# Reading a nanobody interface one side chain at a time

The target is a carrier domain-containing protein from Corallococcus llansteffanensis, possibly just one domain of it: MMRPELRNTVIDEVMKRVRAGMAAPPDDGAELASLGIDSMDIITILTNLEKRAGLDFDRIVGLTPPKTLEDLLTMVEGACA

The starting binder is a nanobody: QVQLVESGGGLVRPGGSLRLSCAASGSIDSIFIMGWYRQAPGKQRELVARIVIDGYTIYADSVKGRFTISRDNAKNAVYLQMNSLKPEDTAVYYCNAYVLDFTFGAYWGQGTQVTVSS

Predicted complex (target, then binder):
Amino acid sequence: MMRPELRNTVIDEVMKRVRAGMAAPPDDGAELASLGIDSMDIITILTNLEKRAGLDFDRIVGLTPPKTLEDLLTMVEGACA
Amino acid sequence: QVQLVESGGGLVRPGGSLRLSCAASGSIDSIFIMGWYRQAPGKQRELVARIVIDGYTIYADSVKGRFTISRDNAKNAVYLQMNSLKPEDTAVYYCNAYVLDFTFGAYWGQGTQVTVSS
């Protein structure tokens, strides 16, 4: 299970970039594209997580971009200590 | 493949300025971030500044207000203007690029020495 503070940081970055009018965090199975999050948003989220949570970009080399919130959470968990 | 070539390092007195350059060549269409890291002797490599393809910039707190990253998309180059340099800025500065094609990838330059000393 992902550490709650890391999960909360990821959700915070995601919620900053979702479509206007969304009041609550989406299900982990939600597709990021359906939330209005494009590849540039994903890049911005990951760069902010390097600063906020110590995300190591070298740990994501070789991975495909996340499609769902669950994919993003899994990627971030693997890239943070 | 992406190749990165840094230039502009050197020796400068405290309070001085330097401008680093990094030119990218090769399969450059997939670059989504270019940036600068630095490593002082006995320390871990740390982020200095980066610029995303859309122009968004991030700076380390220790360099905010003193360093400016900029990008020339026509030349596939990034620049780091370093003002008000301090002895603590002494390090090898590395250009890096992150790419996204089918997967994420990373490329690094060989580094350029910056020395801030009386």

The site on the target combines helical residues, including Ile43, Leu46, Thr47, Glu50, Lys51, Phe57, Ile60 and Met75, with a loop from Val61 to Pro65. Numbering runs sequentially along each chain, not by an antibody scheme.

Every structure and binding effect here is a computational prediction, not a measurement. Each mutant is compared with the reference, the best design so far, beginning with the starting nanobody.

## Phe104→Asp

The Phe104→Asp substitution in CDR3 severely compromises predicted affinity. Phe104 rests against the target's Leu46, Ile60, Thr64, Pro65 and Met75, while its backbone hydrogen-bonds to Gly62 and Leu63. The mutant cannot be placed reliably, probably because a short, charged side chain suits this greasy pocket poorly.

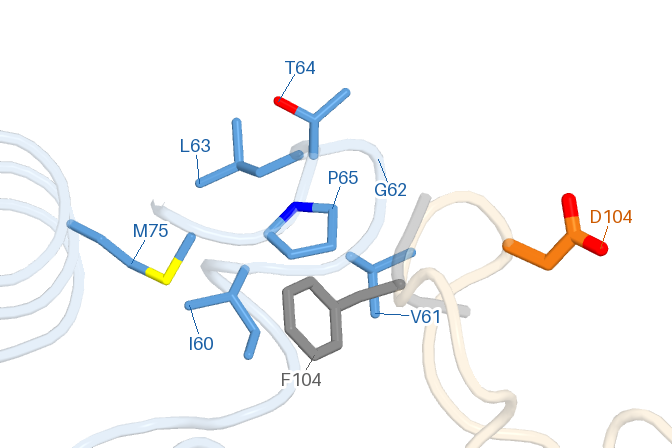
Phe104→Asp overlaid on the earlier pose near target Ile60, Pro65 and Met75, with the old side chain gray, the new one orange and target residues blue. The close-ups each come from a single predicted structure, whose polar contacts are dashed; the text counts only contacts that most of the models share.

## Ile58→Lys

Introduced into CDR2, Ile58→Lys improves predicted binding. Isoleucine leans on the target's Thr47, whereas lysine forms a salt bridge with Glu50, the likely source of the gain. The binder's Val52 picks up Thr47, and its Tyr37 loses a hydrogen bond to Glu50. This mutant becomes the reference.

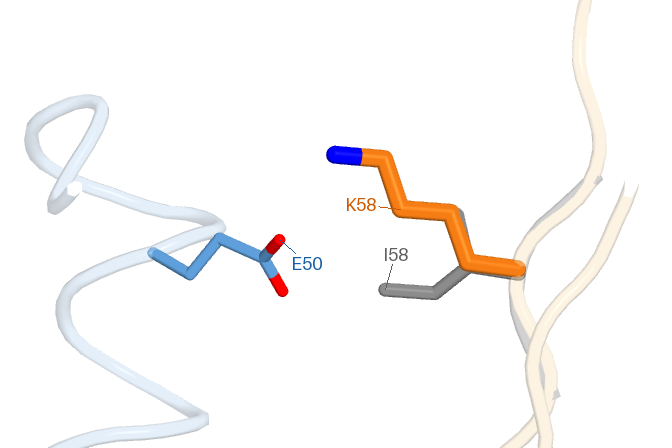
Ile58→Lys beside target Glu50, with the earlier binder overlaid on the mutant's pose.

## Thr103→His

The Thr103→His mutant is expected to bind about as strongly as the reference. Both side chains lie along the target's Gly62, Leu63 and Thr64, so the larger ring seems to fit without adding anything. Threonine stays.

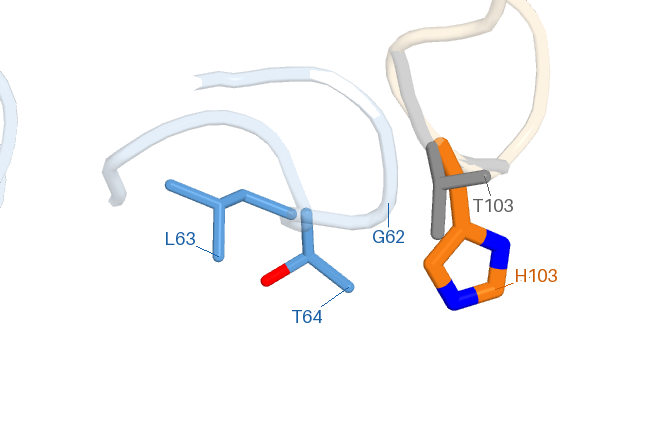
Thr103→His alongside target Gly62, Leu63 and Thr64.

## Ile33→Ser

With Ile33→Ser in CDR1, the modelled binder holds the target more firmly. Isoleucine sits against the target's Phe57, which serine only grazes, and the binder's Arg50 now contacts that ring. Removing bulk may let neighboring side chains settle better. Ser33 joins Lys58 in the reference.

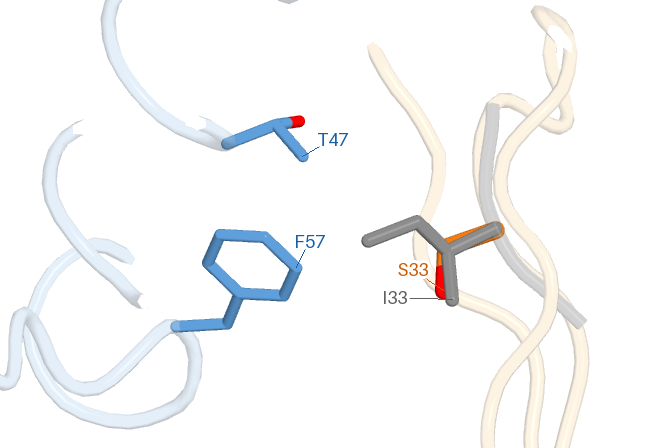
Ile33→Ser near target Thr47 and Phe57.

## Ser33→Arg

Set against the reference, Ser33→Arg is predicted to bind more weakly. Arginine gains a salt bridge to the target's Glu50, but the binder's Arg50 loses contact with Phe57. Arg50 and Lys58 already pair with that glutamate, so another long, positive side chain may simply crowd them. Serine is retained.

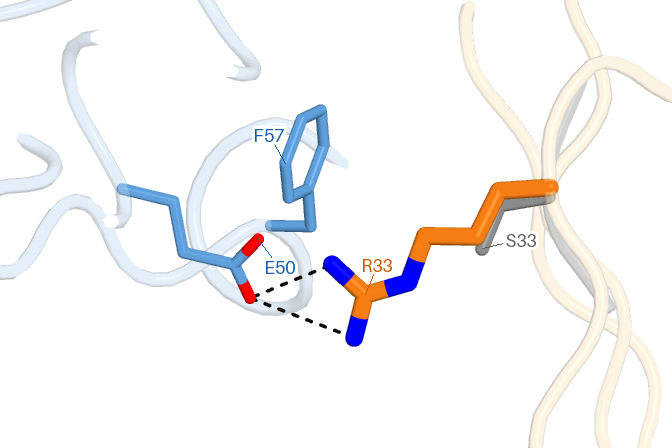
Ser33→Arg near target Glu50 and Phe57.

## Arg50→Leu

Arg50→Leu in CDR2 makes for a much worse binder in the prediction. The arginine forms a salt bridge with the target's Glu50 and lies against Phe57, and with leucine no dependable pose emerges. A shorter, uncharged side chain cannot replace that pairing, which appears to help anchor the binder.

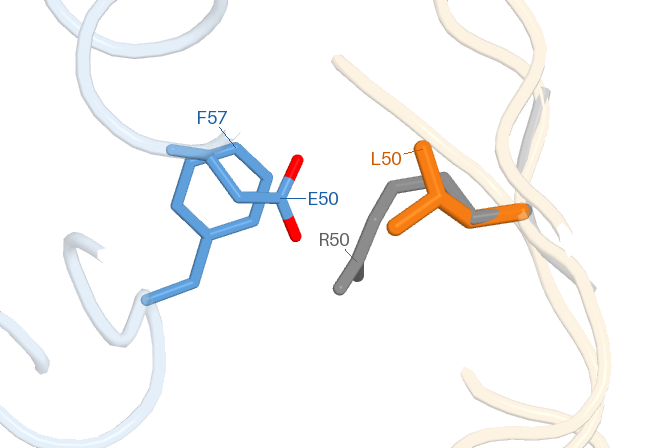
Arg50→Leu overlaid on the earlier pose near target Glu50 and Phe57.

## Lys58→Leu

The Lys58→Leu substitution sharply reduces computed affinity. Leucine touches the target's Thr47 and Lys51 but gives up the salt bridge to Glu50. The binder's Tyr37 regains its hydrogen bond to that glutamate, evidently without making up the loss. Lysine, which stays, has now outdone both isoleucine and leucine, suggesting that charge matters here.

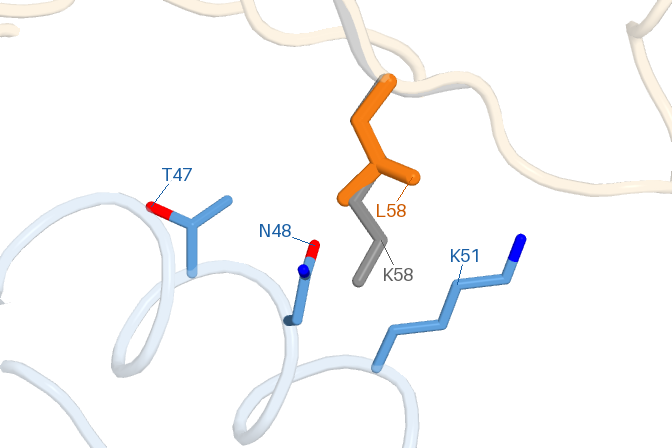
Lys58→Leu near target Thr47, Asn48 and Lys51, with the earlier binder overlaid on the mutant's pose.

## Tyr98→Arg

In CDR3, Tyr98→Arg impairs predicted binding. Tyrosine covers the target's Phe57, Asp58 and Val61 and hydrogen-bonds to Asp58. Arginine keeps Phe57 but otherwise trades these contacts for a salt bridge with Glu50. As at position 33, an extra partner for that glutamate seems not to repay what it disrupts, and Tyr98 remains.

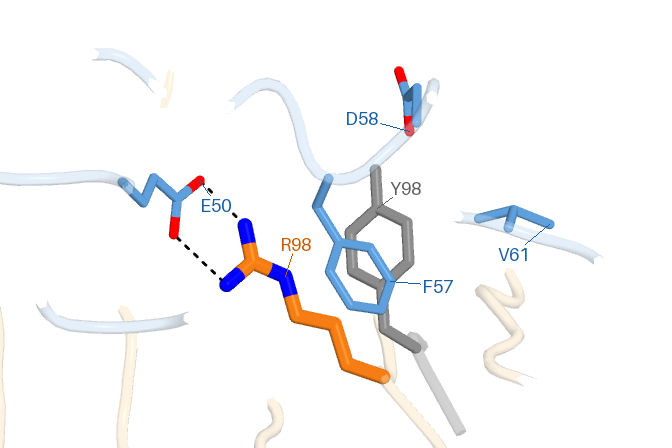
Tyr98→Arg among target Glu50, Phe57, Asp58 and Val61.

## Asp29→Ser

The Asp29→Ser mutant binds about as well as the reference in the model. Neither residue at this CDR1 position makes lasting contact with the target, which probably explains why removing the charge matters so little. The reference keeps aspartate.

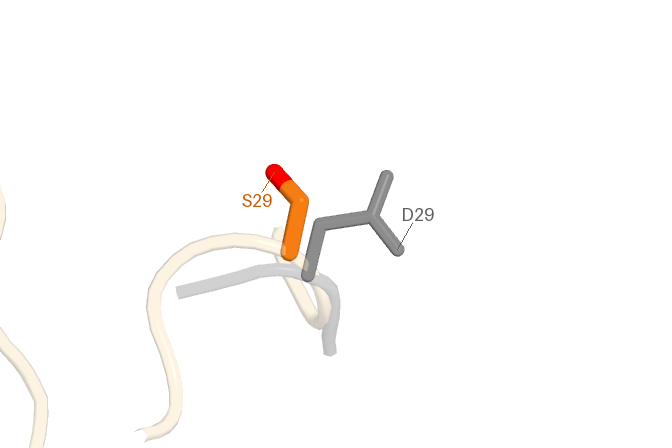
Asp29→Ser, with no target residue close enough to be drawn.

## Ile53→Thr

With Ile53→Thr in CDR2, the binder is predicted to hold the target about as firmly. Isoleucine only brushes the target's Met40, and threonine has no consistent contact. That light touch seems to be worth little, and the reference is unchanged.

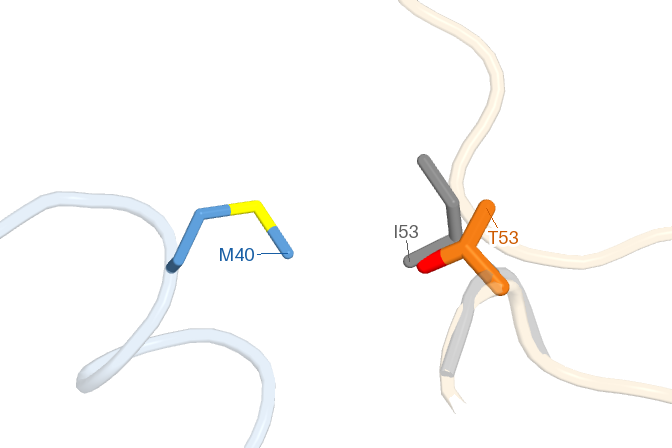
Ile53→Thr near target Met40.

## Phe32→Val

Compared with the reference, Phe32→Val in CDR1 has far weaker predicted binding. Phenylalanine spans the target's Ile43 and Phe57, while valine reaches only Ile43. The binder's Arg50, Val52 and Tyr56 also lose packing contacts, so the ring may help seat CDR2 as well as covering hydrophobic surface. Phe32 is kept.

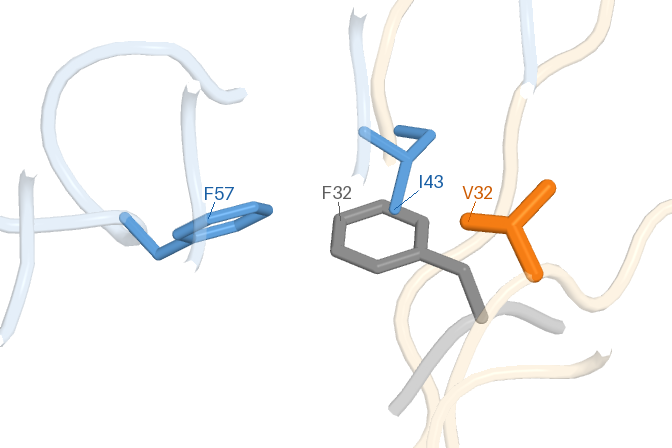
Phe32→Val next to target Ile43 and Phe57.

## Ser33→Asp

Ser33→Asp yields a far poorer binder by computation. Where serine just skims the target's Phe57, aspartate puts a negative charge close to Glu50, and repulsion is the likely cost. Serine stays, having beaten isoleucine, arginine and aspartate, which points to a preference for something small and neutral.

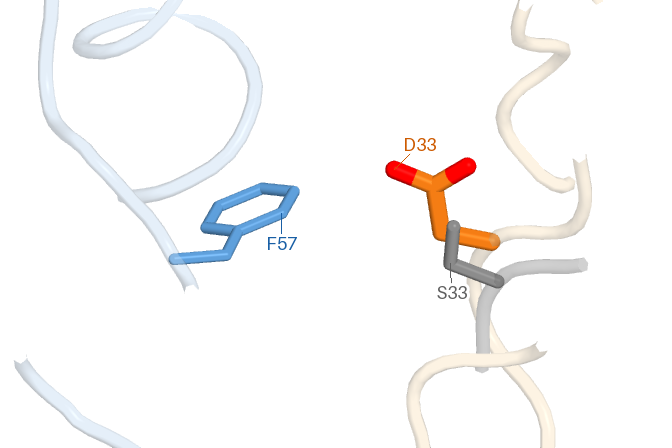
Ser33→Asp near target Phe57.

## Phe104→Ala

The Phe104→Ala substitution badly undermines predicted affinity. Alanine removes the ring that nestles among the target's Leu46, Ile60 and Met75, and the model finds no trustworthy arrangement for the complex. Since alanine adds no charge, leaving the pocket empty appears damaging enough by itself. The ring stays.

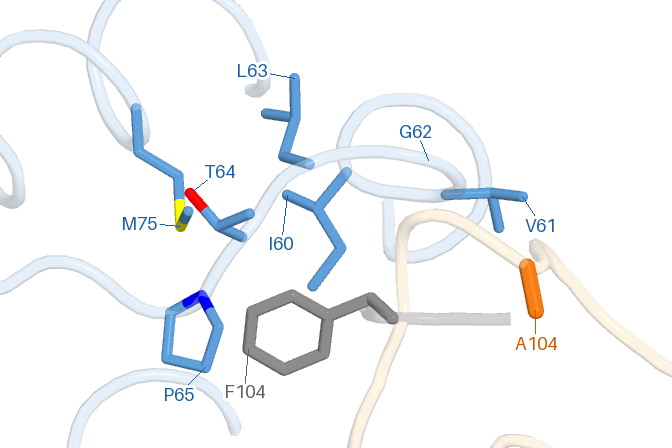
Phe104→Ala overlaid on the earlier pose near target Ile60, Leu63 and Met75.

## Ile53→Val

Introducing Ile53→Val has essentially no effect on modelled binding. Valine, like isoleucine, makes only glancing contact with the target's Met40. Together with the threonine mutant, this suggests a tolerant spot at the rim of the interface. Isoleucine remains.

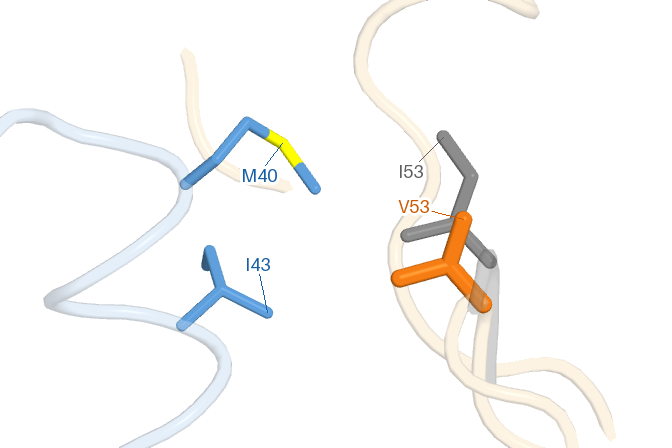
Ile53→Val near target Met40 and Ile43.

## Tyr56→Asp

The Tyr56→Asp mutant is predicted to bind more strongly than the reference. This CDR2 tyrosine rests on the target's Thr47 and Lys51, whereas aspartate forms a salt bridge with Lys51. The backbone of the binder's Thr57 also gains a hydrogen bond to that lysine. These polar contacts apparently outweigh the lost packing, including that of the binder's Arg50 on the target's Phe57. Asp56 is carried forward with Ser33 and Lys58.

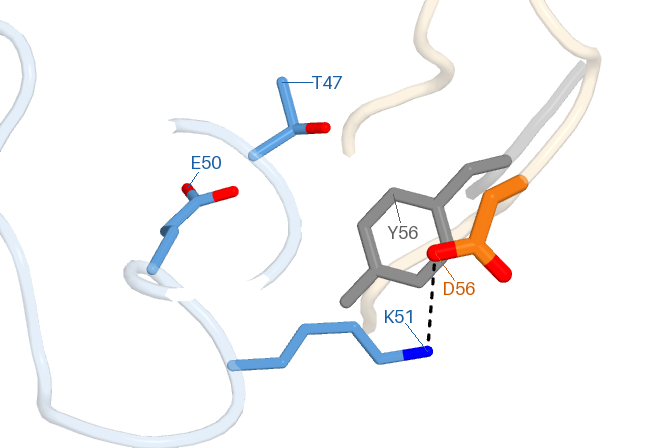
Tyr56→Asp near target Thr47, Glu50 and Lys51.

## Leu100→Met

With Leu100→Met in CDR3, the computed hold on the target is about the same. Methionine preserves leucine's contacts with the target's Ile43 and Pro65 and extends to Ser39, with no evident benefit. Either hydrophobic side chain seems to serve, and leucine stays.

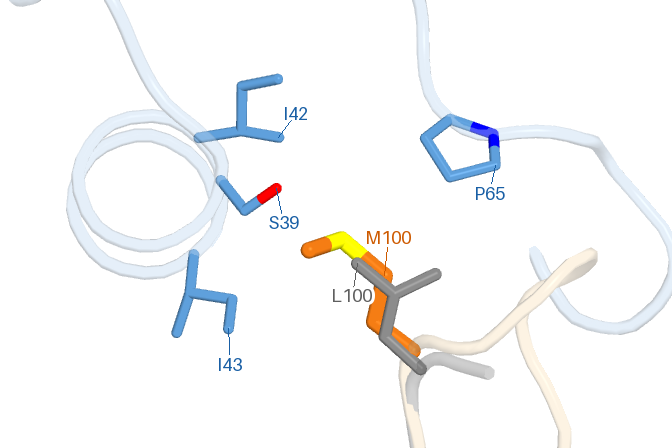
Leu100→Met among target Ser39, Ile42, Ile43 and Pro65.

## Phe104→Val

Next to the reference, Phe104→Val is expected to bind more weakly. Valine keeps the backbone hydrogen bonds to the target's Gly62 and Leu63 and touches Ile60 and Val61, but loses Leu46, Thr64 and Met75. Unlike aspartate or alanine, it still gives a defined pose, so modest hydrophobic bulk may partly fill the pocket. Phenylalanine is retained.

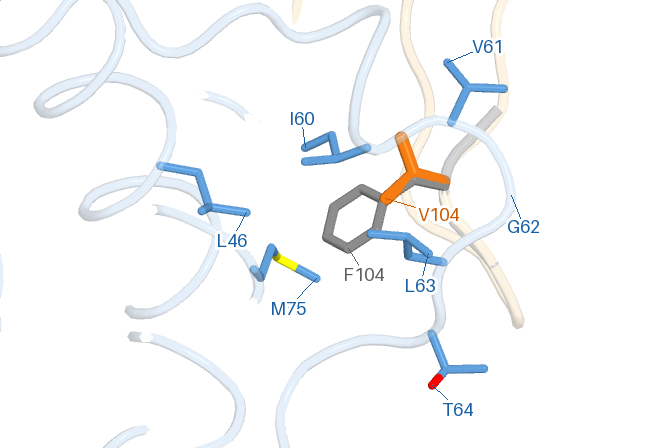
Phe104→Val among target Leu46, Ile60, Val61, Gly62, Leu63 and Met75.

## Phe32→Trp

Phe32→Trp leaves the binder about equally good in the prediction. Tryptophan keeps phenylalanine's contacts with the target's Ile43, Thr47 and Phe57 and adds Ile60, while the binder's Lys58 shows a salt bridge to Glu50. These additions bring no clear gain, suggesting that phenylalanine, which stays, is already large enough.

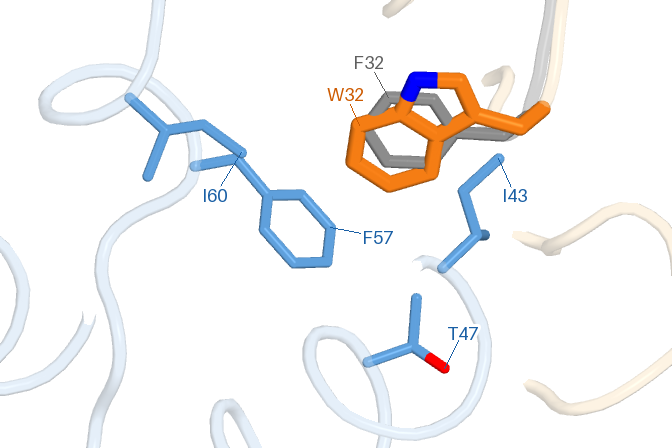
Phe32→Trp among target Ile43, Thr47, Phe57 and Ile60.

## The final design

The best design overall carries Ile33→Ser, Tyr56→Asp and Ile58→Lys: QVQLVESGGGLVRPGGSLRLSCAASGSIDSIFSMGWYRQAPGKQRELVARIVIDGDTKYADSVKGRFTISRDNAKNAVYLQMNSLKPEDTAVYYCNAYVLDFTFGAYWGQGTQVTVSS

It is predicted to bind far better than the starting nanobody, with a confidently modelled interface. In this model the binder's Lys58 lies against the target's Glu50 without the salt bridge seen earlier, so that pairing is less certain than the one made by Arg50.

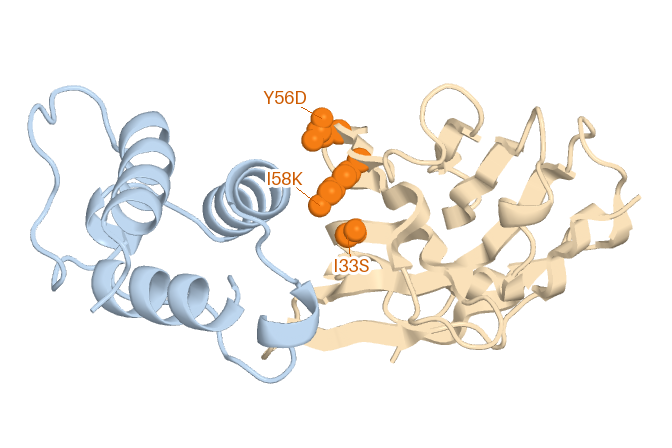
The whole final complex, with the target pale blue, the binder pale orange and side chains that differ from the start as orange spheres.

## What this target wants

The predictions favor aromatic side chains on the hydrophobic parts of the site. The binder's Phe104 fills the pocket lined by the target's Leu46, Ile60 and Met75 while its backbone binds the adjacent loop. Phenylalanine or tryptophan at binder position 32 spans the target's Ile43 and Phe57, and Tyr98 pairs contact with Phe57 with a hydrogen bond to the target's Asp58.

They also favor matched charges: the binder's Arg50 and Lys58 facing the target's Glu50, and its Asp56 facing Lys51. Binder position 33 does best small and neutral, while positions 29, 53, 100 and 103 tolerate the substitutions tried.

The predictions argue against shrinking the rings at binder positions 32 and 104, putting aspartate in the pocket or at 33, and replacing the positive residues at 50 or 58 with leucine. Extra arginines at 33 or 98 are disfavored too, even though each makes a new salt bridge.